Changing a minibinder against a bacterial GST N-terminal domain-containing protein

The target is a bacterial GST N-terminal domain-containing protein.

Target sequence: MSNVIVYTLRNCPTCDVARAALRERGIEFEERRVDENEEWWEEALKYAFTVPIIIWDEDDVEVGWEGDHG

Starting binder: SKIEKLMKEIERDLEDLFSEIEKQGKLSKKERSRFSSRIQSKLSRLKKLIEELEEEVKGSDSEDKAELKAIKKRFRALAFKFLQLMNSNANLNN

Modelled complex:
């Protein structure tokens, strides 16, 4: 079972693209909206200062989506 | 202190970023990358300084821990403002 976690923000187009891509690939994930939960923002800040942040596995963190465009 | 100076630098950079977004509506890729890199570098340095302070105040009195808590809250607020500005070319709110 995959424990993918995605930290996101309300009104985040890049987060929307990432979410859609994960769903298209059939990947189950837990979404943590940092604007809704200060503890999730505190957690996210251990990894990066931007969203989305995707924790693919315990040690595999991806910051952003479409890094080629950003 | 080093922490206070760095926070003021980040605040100034965030003000500059906000002003540029208001003036242009949308930053060029190069401008966005330059602001992003500079502010993230400073946020990373600030995070490290705060972690060092947290170790120093372990076992200290409640006044030192309250000051640390306030600093951490300010750090999270600065980082969140950065997050909102970088995501918000179409969604800028204040």
């Amino acid at each position: 079972m995959s424990n993918v976690i995605v930290y996101t923000l309300r009104n985040c187009p890049t987060c929307d693209v990432a979410r859609a891509a994960l769903r298209e690939r059939g990947i189950e994930f837990e979404e943590r909206r940092v604007d809704e939960n200060e503890e999730w923002w505190e957690e996210a800040l251990k990894y990066a200062f931007t969203v989305p942040i995707i924790i693919w596995d315990e040690d595999d963190v991806e910051v952003g989506w479409e890094g080629d465009h950003g | 202190s080093k922490i206070e100076k760095l926070m003021k630098e980040i605040e100034r950079d965030l003000e500059d970023l906000f002003s540029e977004i208001e003036k242009q509506g949308k930053l060029s890729k190069k401008e966005r990358s330059r602001f992003s890199s500079r502010i993230q570098s400073k946020l990373s340095r600030l995070k490290k300084l705060i972690e060092e302070l947290e170790e120093e105040v372990k076992g200290s009195d409640s006044e030192d821990k309250a000051e640390l808590k306030a600093i951490k809250k300010r750090f999270r607020a600065l980082a969140f403002k950065f997050l909102q500005l970088m995501n918000s070319n179409a969604n800028l709110n204040n």

Each effect comes from comparing predicted interfaces, so structures and outcomes alike are computed, not measured.

1. Gln40→Arg + Leu43→Tyr + Arg76→His in the binder is expected to lower affinity sharply relative to the starting design, our first reference. In the reference, binder Gln40 and Leu43 rest against target Phe49, while binder Arg76 forms salt bridges with target Glu38 and Glu42. Histidine is shorter and mostly uncharged, but the mutant cannot be placed reliably on the target, so the cause stays open.

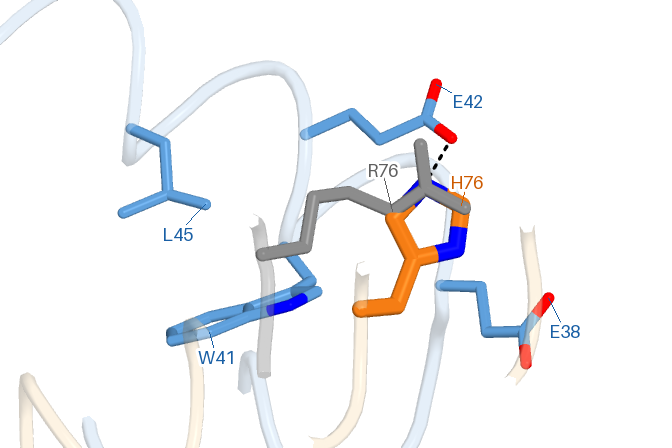
Binder Arg76→His, with the old side chain in gray, the new one in orange, and target Glu38, Trp41, Glu42 and Leu45 in blue. Dashes in these pictures mark polar contacts in a single prediction; the text goes by what most predictions agree on, which may be fewer bonds.

2. I'd call Leu43→Arg + Lys47→Leu + Phe80→Ser a heavy loser for predicted binding. In the reference, binder Lys47 hydrogen-bonds to the backbone of target Leu45 and Lys46, and binder Phe80 covers target Leu9, Val34, Asp35 and Trp41. No dependable pose emerges. Losing a hydrogen-bond donor, removing a greasy ring and putting a charge beside target Phe49 could all contribute.

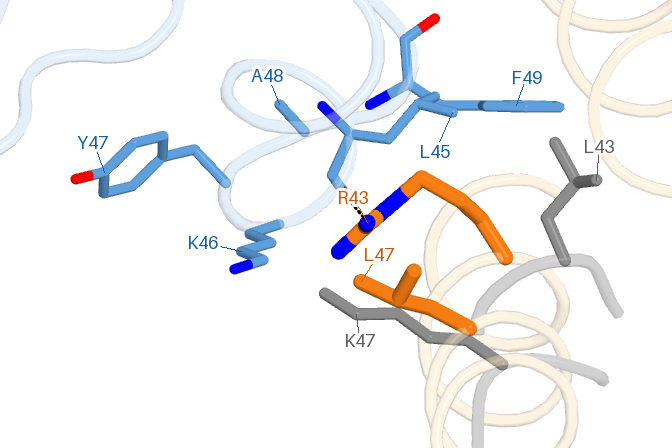
Binder Leu43→Arg + Lys47→Leu beside the target stretch from Leu45 to Phe49.

3. For the Phe80→Trp + Asn87→Asp mutant, the predicted verdict is an impaired binder. Binder Trp80 meets the same target residues as the phenylalanine, and Asp87 still touches target Leu9. Elsewhere, binder Leu83 loses target Val51 while binder Asn91 picks up target Pro13. These small shifts do not explain the drop.

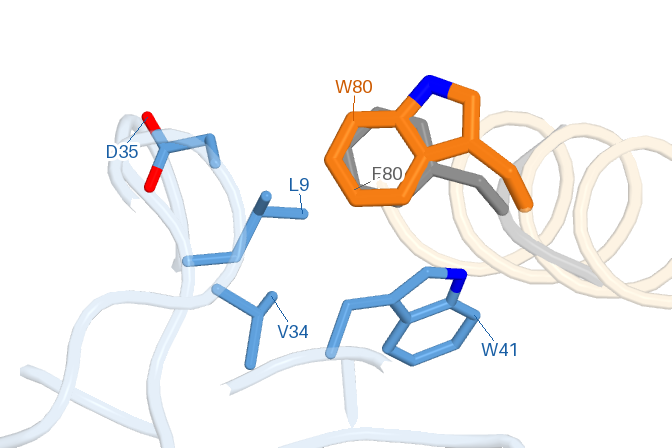
Binder Phe80→Trp with target Leu9, Val34, Asp35 and Trp41.

4. Ala79→Thr + Phe80→Met + Gln84→Glu is expected to lower affinity for the target. Binder Thr79 adds a hydrogen bond to target Trp41 and a contact with target Phe49, while binder Met80 gives up target Asp35. However, binder Arg76 loses its backbone hydrogen bond to that same tryptophan, and binder positions 84 and 87 lose touch with target Leu9. The branched threonine may nudge its helix out of position.

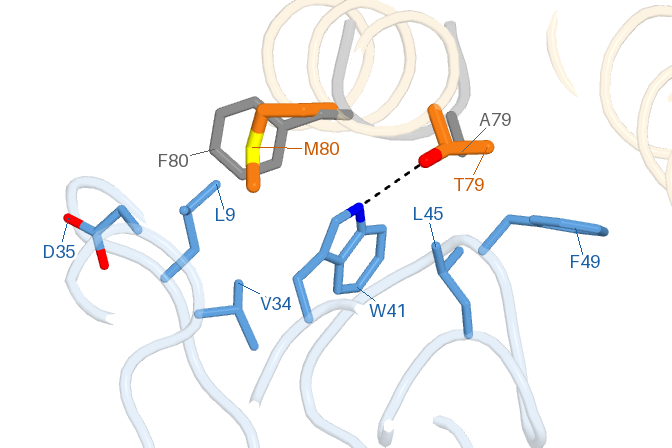
Binder Ala79→Thr + Phe80→Met among target Leu9, Val34, Asp35, Trp41, Leu45 and Phe49.

5. I'd call Ser44→Asn + Phe80→Leu + Phe82→Met a loser for modelled binding. Binder Asn44 stays against target Phe49, but binder Leu80 reaches only target Trp41. Binder Met82 just grazes target Phe49, where the old ring lies against both it and target Thr50. Thinner hydrophobic packing at both positions is a likely cause.

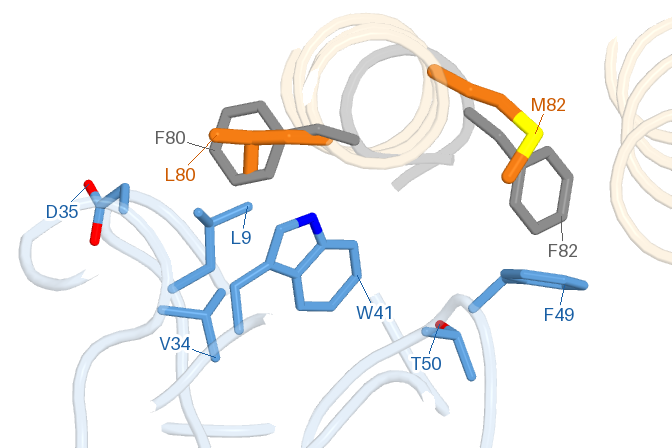
Binder Phe80→Leu + Phe82→Met with target Leu9, Val34, Asp35, Trp41, Phe49 and Thr50.

6. The computed verdict on Leu43→Ala + Lys47→Glu is a severely impaired binder. Binder Ala43 still touches target Phe49, but position 47 loses its hydrogen bonds to the backbone of target Leu45 and Lys46, and binder Phe82 slips off target Thr50. Carbonyl oxygens at the end of a helix suit lysine's positive tip and repel glutamate. That probably matters here, though the smaller side chain at 43 may share the blame.

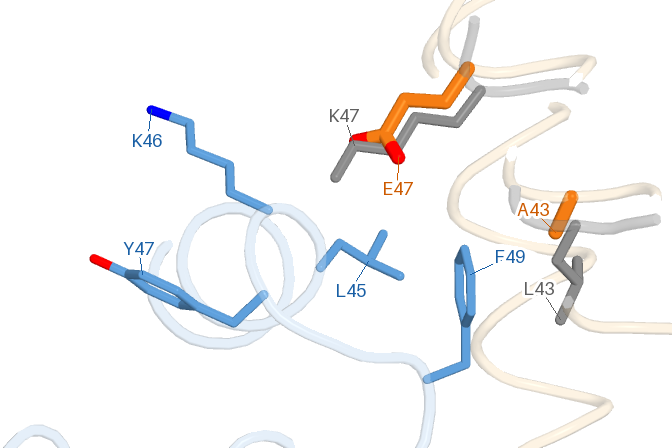
Binder Leu43→Ala + Lys47→Glu near target Leu45, Lys46, Tyr47 and Phe49.

7. Lys29→Asn + Phe80→Ile is expected to lower affinity greatly. Binder Lys29 has no lasting target contact in the reference, so suspicion falls on position 80. Isoleucine branches close to the backbone and may fit poorly against target Leu9, Val34 and Trp41, but the mutant's placement is too uncertain to check this.

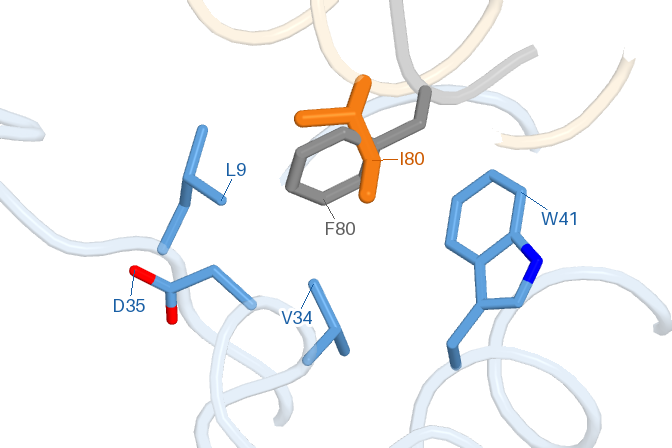
Binder Phe80→Ile facing target Leu9, Val34, Asp35 and Trp41.

8. I'd call Glu11→Asn + Arg76→Ser + Phe80→Met + Ser88→Glu roughly neutral for predicted binding, and the starting design remains the reference. Binder positions 11 and 88 stay off the interface, and Met80 touches target Val34 and Trp41. Binder Ser76 loses the salt bridges to target Glu38 and Glu42 but keeps the backbone hydrogen bond to target Trp41. Those bridges may be dispensable, or offset by new contacts from binder Lys47 to target Phe49 and binder Asn91 to target Pro13.

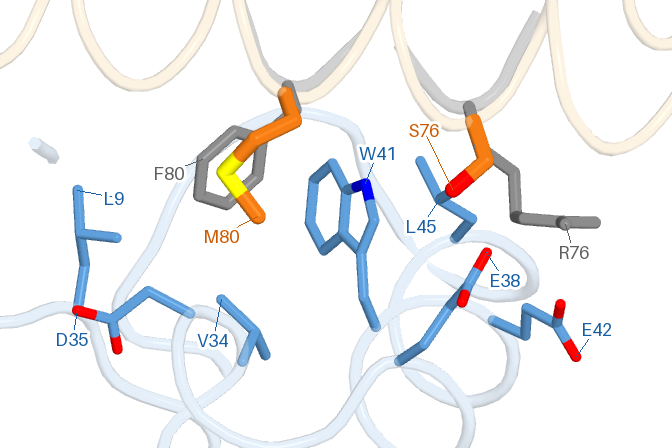
Binder Arg76→Ser + Phe80→Met with target Leu9, Val34, Asp35, Glu38, Trp41, Glu42 and Leu45.

9. For Phe80→Met + Leu83→Ala, the predicted verdict is an improved binder, and both changes enter the reference. Binder Met80 holds target Leu9, Val34 and Trp41. Binder Ala83 keeps Trp41 but gives up the leucine's packing against target Leu9, Thr50 and Val51. Meanwhile, binder Lys47 gains target Phe49 and binder Asn87 gains target Asn11. Since earlier Met80 mutants bring no gain, the alanine may be helping its helix settle, although it is never tested alone.

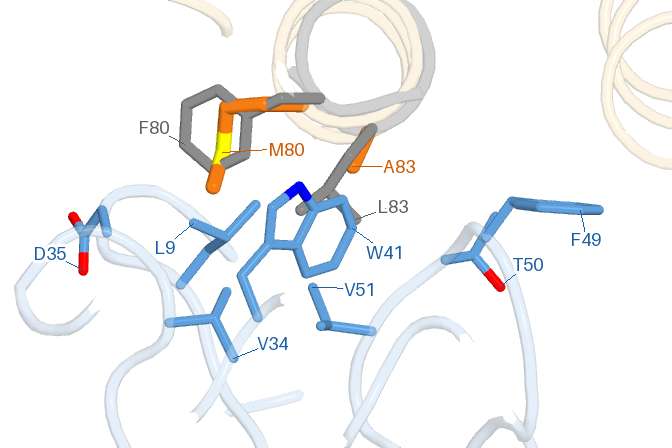
Binder Phe80→Met + Leu83→Ala among target Leu9, Val34, Asp35, Trp41, Phe49, Thr50 and Val51.

10. Leu43→Ser + Lys47→Gln + Lys73→Tyr + Arg76→Gln is expected to drop affinity far below that of the new reference. The binder loses a hydrophobic partner for target Phe49, the lysine that bonds to the target backbone, and positive charges near target Glu38. With no trustworthy pose for the mutant, these possible costs cannot be separated.

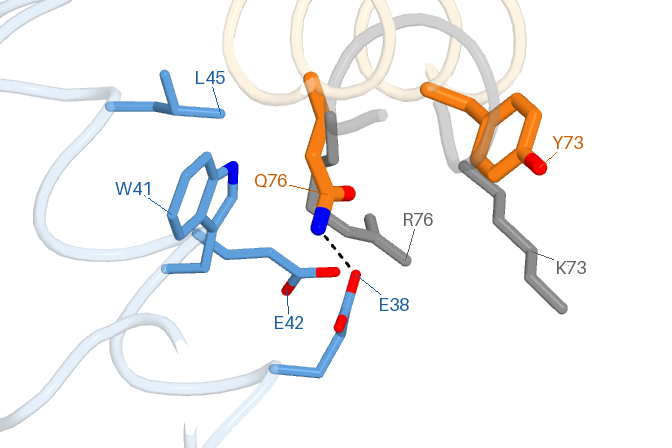
Binder Lys73→Tyr + Arg76→Gln beside target Glu38, Trp41, Glu42 and Leu45.

11. I'd call Arg32→Glu + Phe82→Trp + Ser88→Leu + Asn94→Gln a winner for predicted binding, and all four changes carry forward. Binder Glu32 hydrogen-bonds to target His69, as the arginine does, and binder Trp82 keeps a ring against target Phe49 and Thr50. Binder Leu88 makes no lasting contact, while Gln94 newly reaches target Pro13. Salt bridges appear from binder Lys29 to target Asp68 and from binder Lys72 to target Glu42, and binder Met86 meets target His69. The gain may come from this broader footprint.

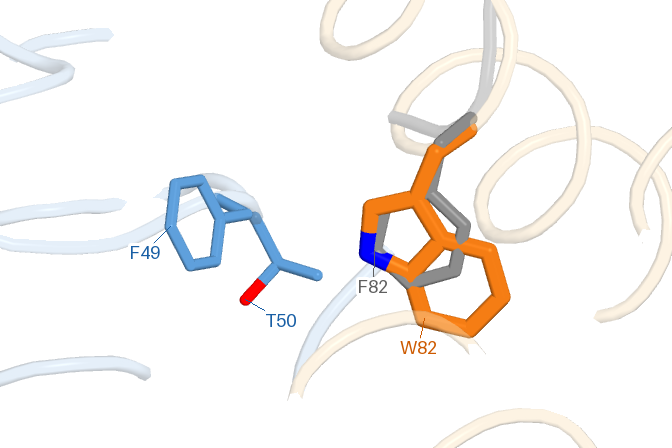
Binder Phe82→Trp with target Phe49 and Thr50.

12. The modelled verdict on Leu43→Tyr + Trp82→Met + Met86→Tyr is an impaired binder. Both tyrosines keep their predecessors' contacts, but binder Met82 lets go of target Phe49 and Thr50, and binder Lys47 also loses target Phe49. As in mutant 5, methionine seems a poor substitute for a broad, flat ring at position 82.

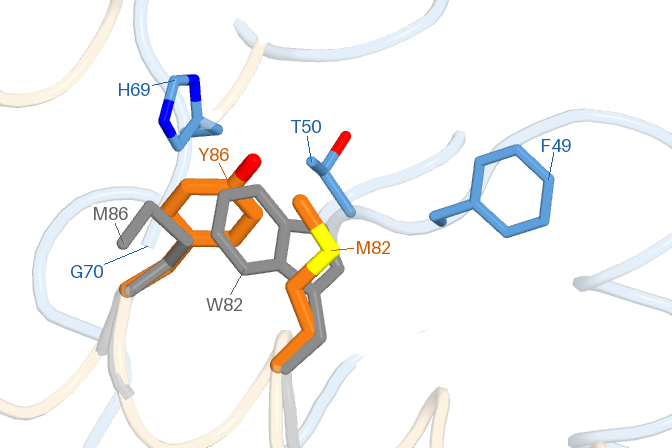
Binder Trp82→Met + Met86→Tyr near target Phe49, Thr50, His69 and Gly70.

13. Phe18→Glu + Lys26→Gly + Arg76→Ser + Ala83→Leu is expected to lower affinity steeply. Binder Leu83 regains its old packing, but Ser76 loses the salt bridge to target Glu38, and binder Lys29, Glu32 and Gln40 lose their links to target Asp68, His69 and Phe49, respectively. Binder positions 18 and 26 lie off the interface, though a charge replacing Phe18 could disturb the binder's own fold. Since mutant 8 tolerates Ser76 with Leu83, that pair alone is an incomplete explanation.

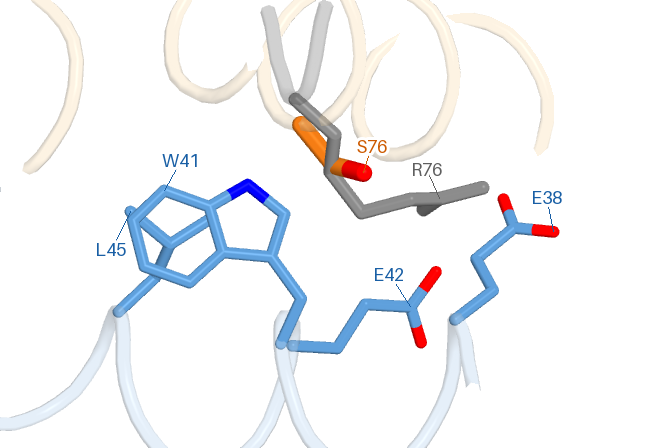
Binder Arg76→Ser with target Glu38, Trp41, Glu42 and Leu45.

14. I'd call Lys26→Gly + Arg76→Met + Trp82→Phe a winner for computed binding, and it becomes the reference. Binder Met76 gives up the salt bridge but lies along target Glu38, Trp41, Glu42 and Leu45, keeping the backbone hydrogen bond to Trp41. This suggests that a long side chain can serve here without a charge. Binder Phe82 holds target Phe49 and Thr50 as the tryptophan does, and binder Gly26 sits in a loop without lasting target contact. The contacts do not show which change brings the gain.

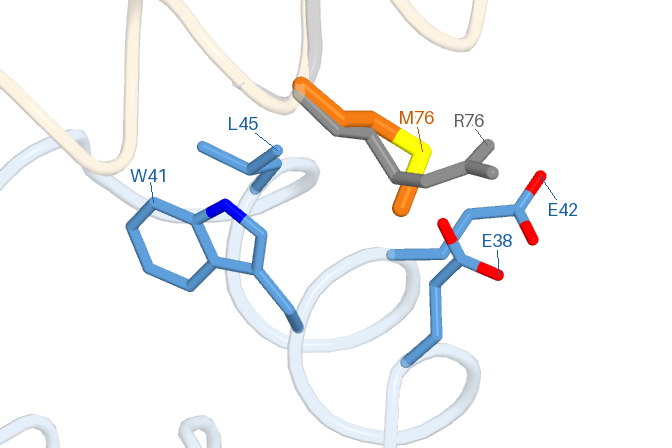
Binder Arg76→Met with target Glu38, Trp41, Glu42 and Leu45.

15. For Lys29→Arg + Ser44→Trp + Ala83→Trp + Asn87→Thr, the predicted verdict is a badly impaired binder. Binder Arg29 keeps the bridge to target Asp68, and both tryptophans add contacts, with binder Trp83 spreading across target residues including Val34, Trp41, Leu45 and Val51. Yet binder Thr87 loses the hydrogen bond to the backbone of target Arg10, binder Lys47 loses its bond to target Leu45, and binder Gln40 leaves target Phe49. The added bulk may pry neighboring interactions apart.

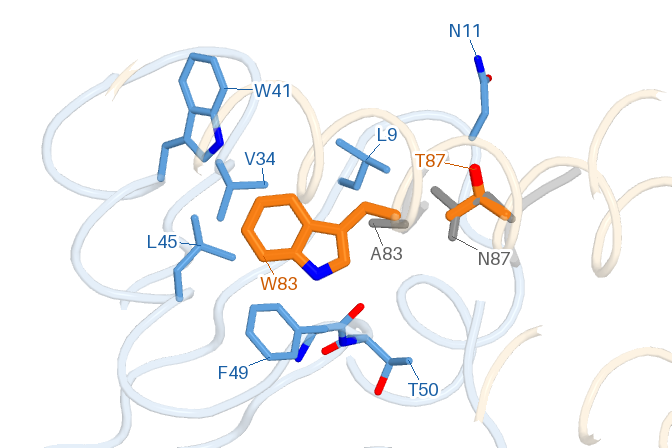
Binder Ala83→Trp + Asn87→Thr among target Leu9, Asn11, Val34, Trp41, Leu45, Phe49 and Thr50.

16. Phe75→His + Ala79→Leu is expected to lower affinity by a wide margin. In the reference, binder Phe75 leans on target Phe49, and binder Ala79 tucks against target Trp41 and Leu45. The mutant has no reliable bound arrangement, so I can only infer that histidine is too polar, leucine too large, or both.

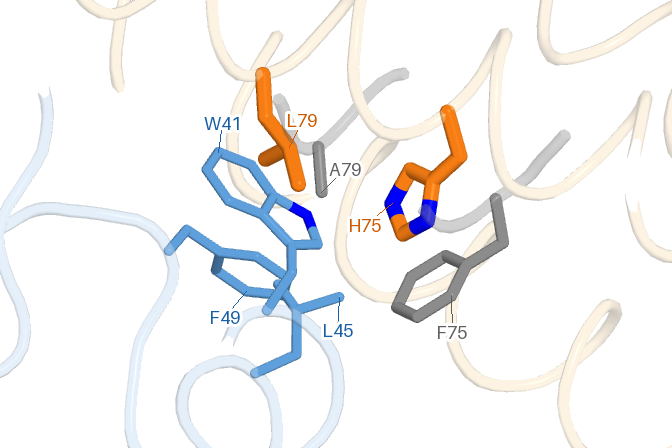
Binder Phe75→His + Ala79→Leu beside target Trp41, Leu45 and Phe49.

17. I'd call Lys29→Asp + Phe75→Tyr + Ala79→Leu + Gln84→His a major loser for predicted binding. Again the pose is uncertain, and again binder Leu79 may crowd target Trp41 and Leu45. Binder Asp29 also puts a negative charge where the lysine pairs with target Asp68, and binder Tyr75 adds a hydroxyl near target Phe49. Binder Gln84 only brushes target Leu9 in the reference, making its replacement a less likely culprit.

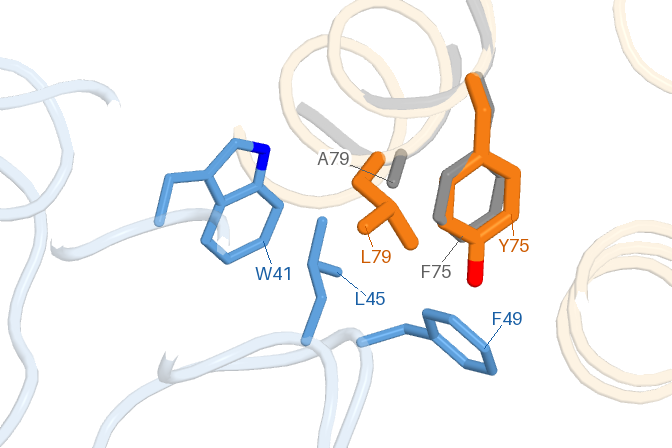
Binder Phe75→Tyr + Ala79→Leu, laid onto the reference's pose, with target Trp41, Leu45 and Phe49.

The best design overall is mutant 14, which has a confidently modelled interface and is predicted to bind far better than the start. It carries Lys26→Gly + Arg32→Glu + Arg76→Met + Phe80→Met + Leu83→Ala + Ser88→Leu + Asn94→Gln.

Final binder: SKIEKLMKEIERDLEDLFSEIEKQGGLSKKEESRFSSRIQSKLSRLKKLIEELEEEVKGSDSEDKAELKAIKKRFMALAMKFAQLMNLNANLNQ

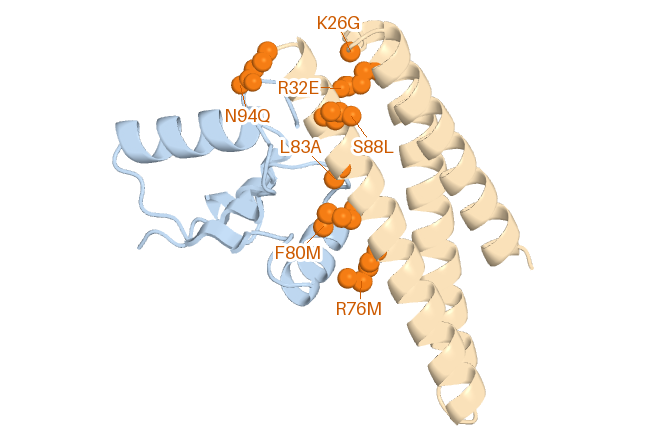
The whole final complex, with the target in pale blue, the binder in pale orange, and side chains that differ from the start as orange spheres.

So what does this target want? Every mutant combines changes, so preferences at single positions are inferences. The predictions favor a binder whose second and third helices cover the hydrophobic surfaces around target Phe49 and Trp41. Binder Gln40, Leu43, Phe75 and an aromatic ring at 82, either phenylalanine or tryptophan, surround the first. At the second, they favor long, flexible methionines at binder positions 76 and 80, paired with small alanines at 79 and 83.

Around that core, the predictions favor well-matched polar partners. Binder Lys47 bonds to the backbone of target Leu45 and Lys46, and binder Asn87 and Asn91 to the backbone of target Arg10 and Asn11. Binder Lys29 and Lys73 pair with target Asp68 and Glu38, binder Glu32 and Met86 engage target His69, and binder Ala90 and Gln94 reach target Pro13.

In the binder, the predictions argue against replacing Leu43, Lys47 or Phe75, removing the ring at 82, putting serine, leucine, isoleucine or tryptophan at 80, and enlarging the alanines at 79 and 83. They favor a close fit that preserves the backbone hydrogen bonds over bulky side chains that simply touch more of the target.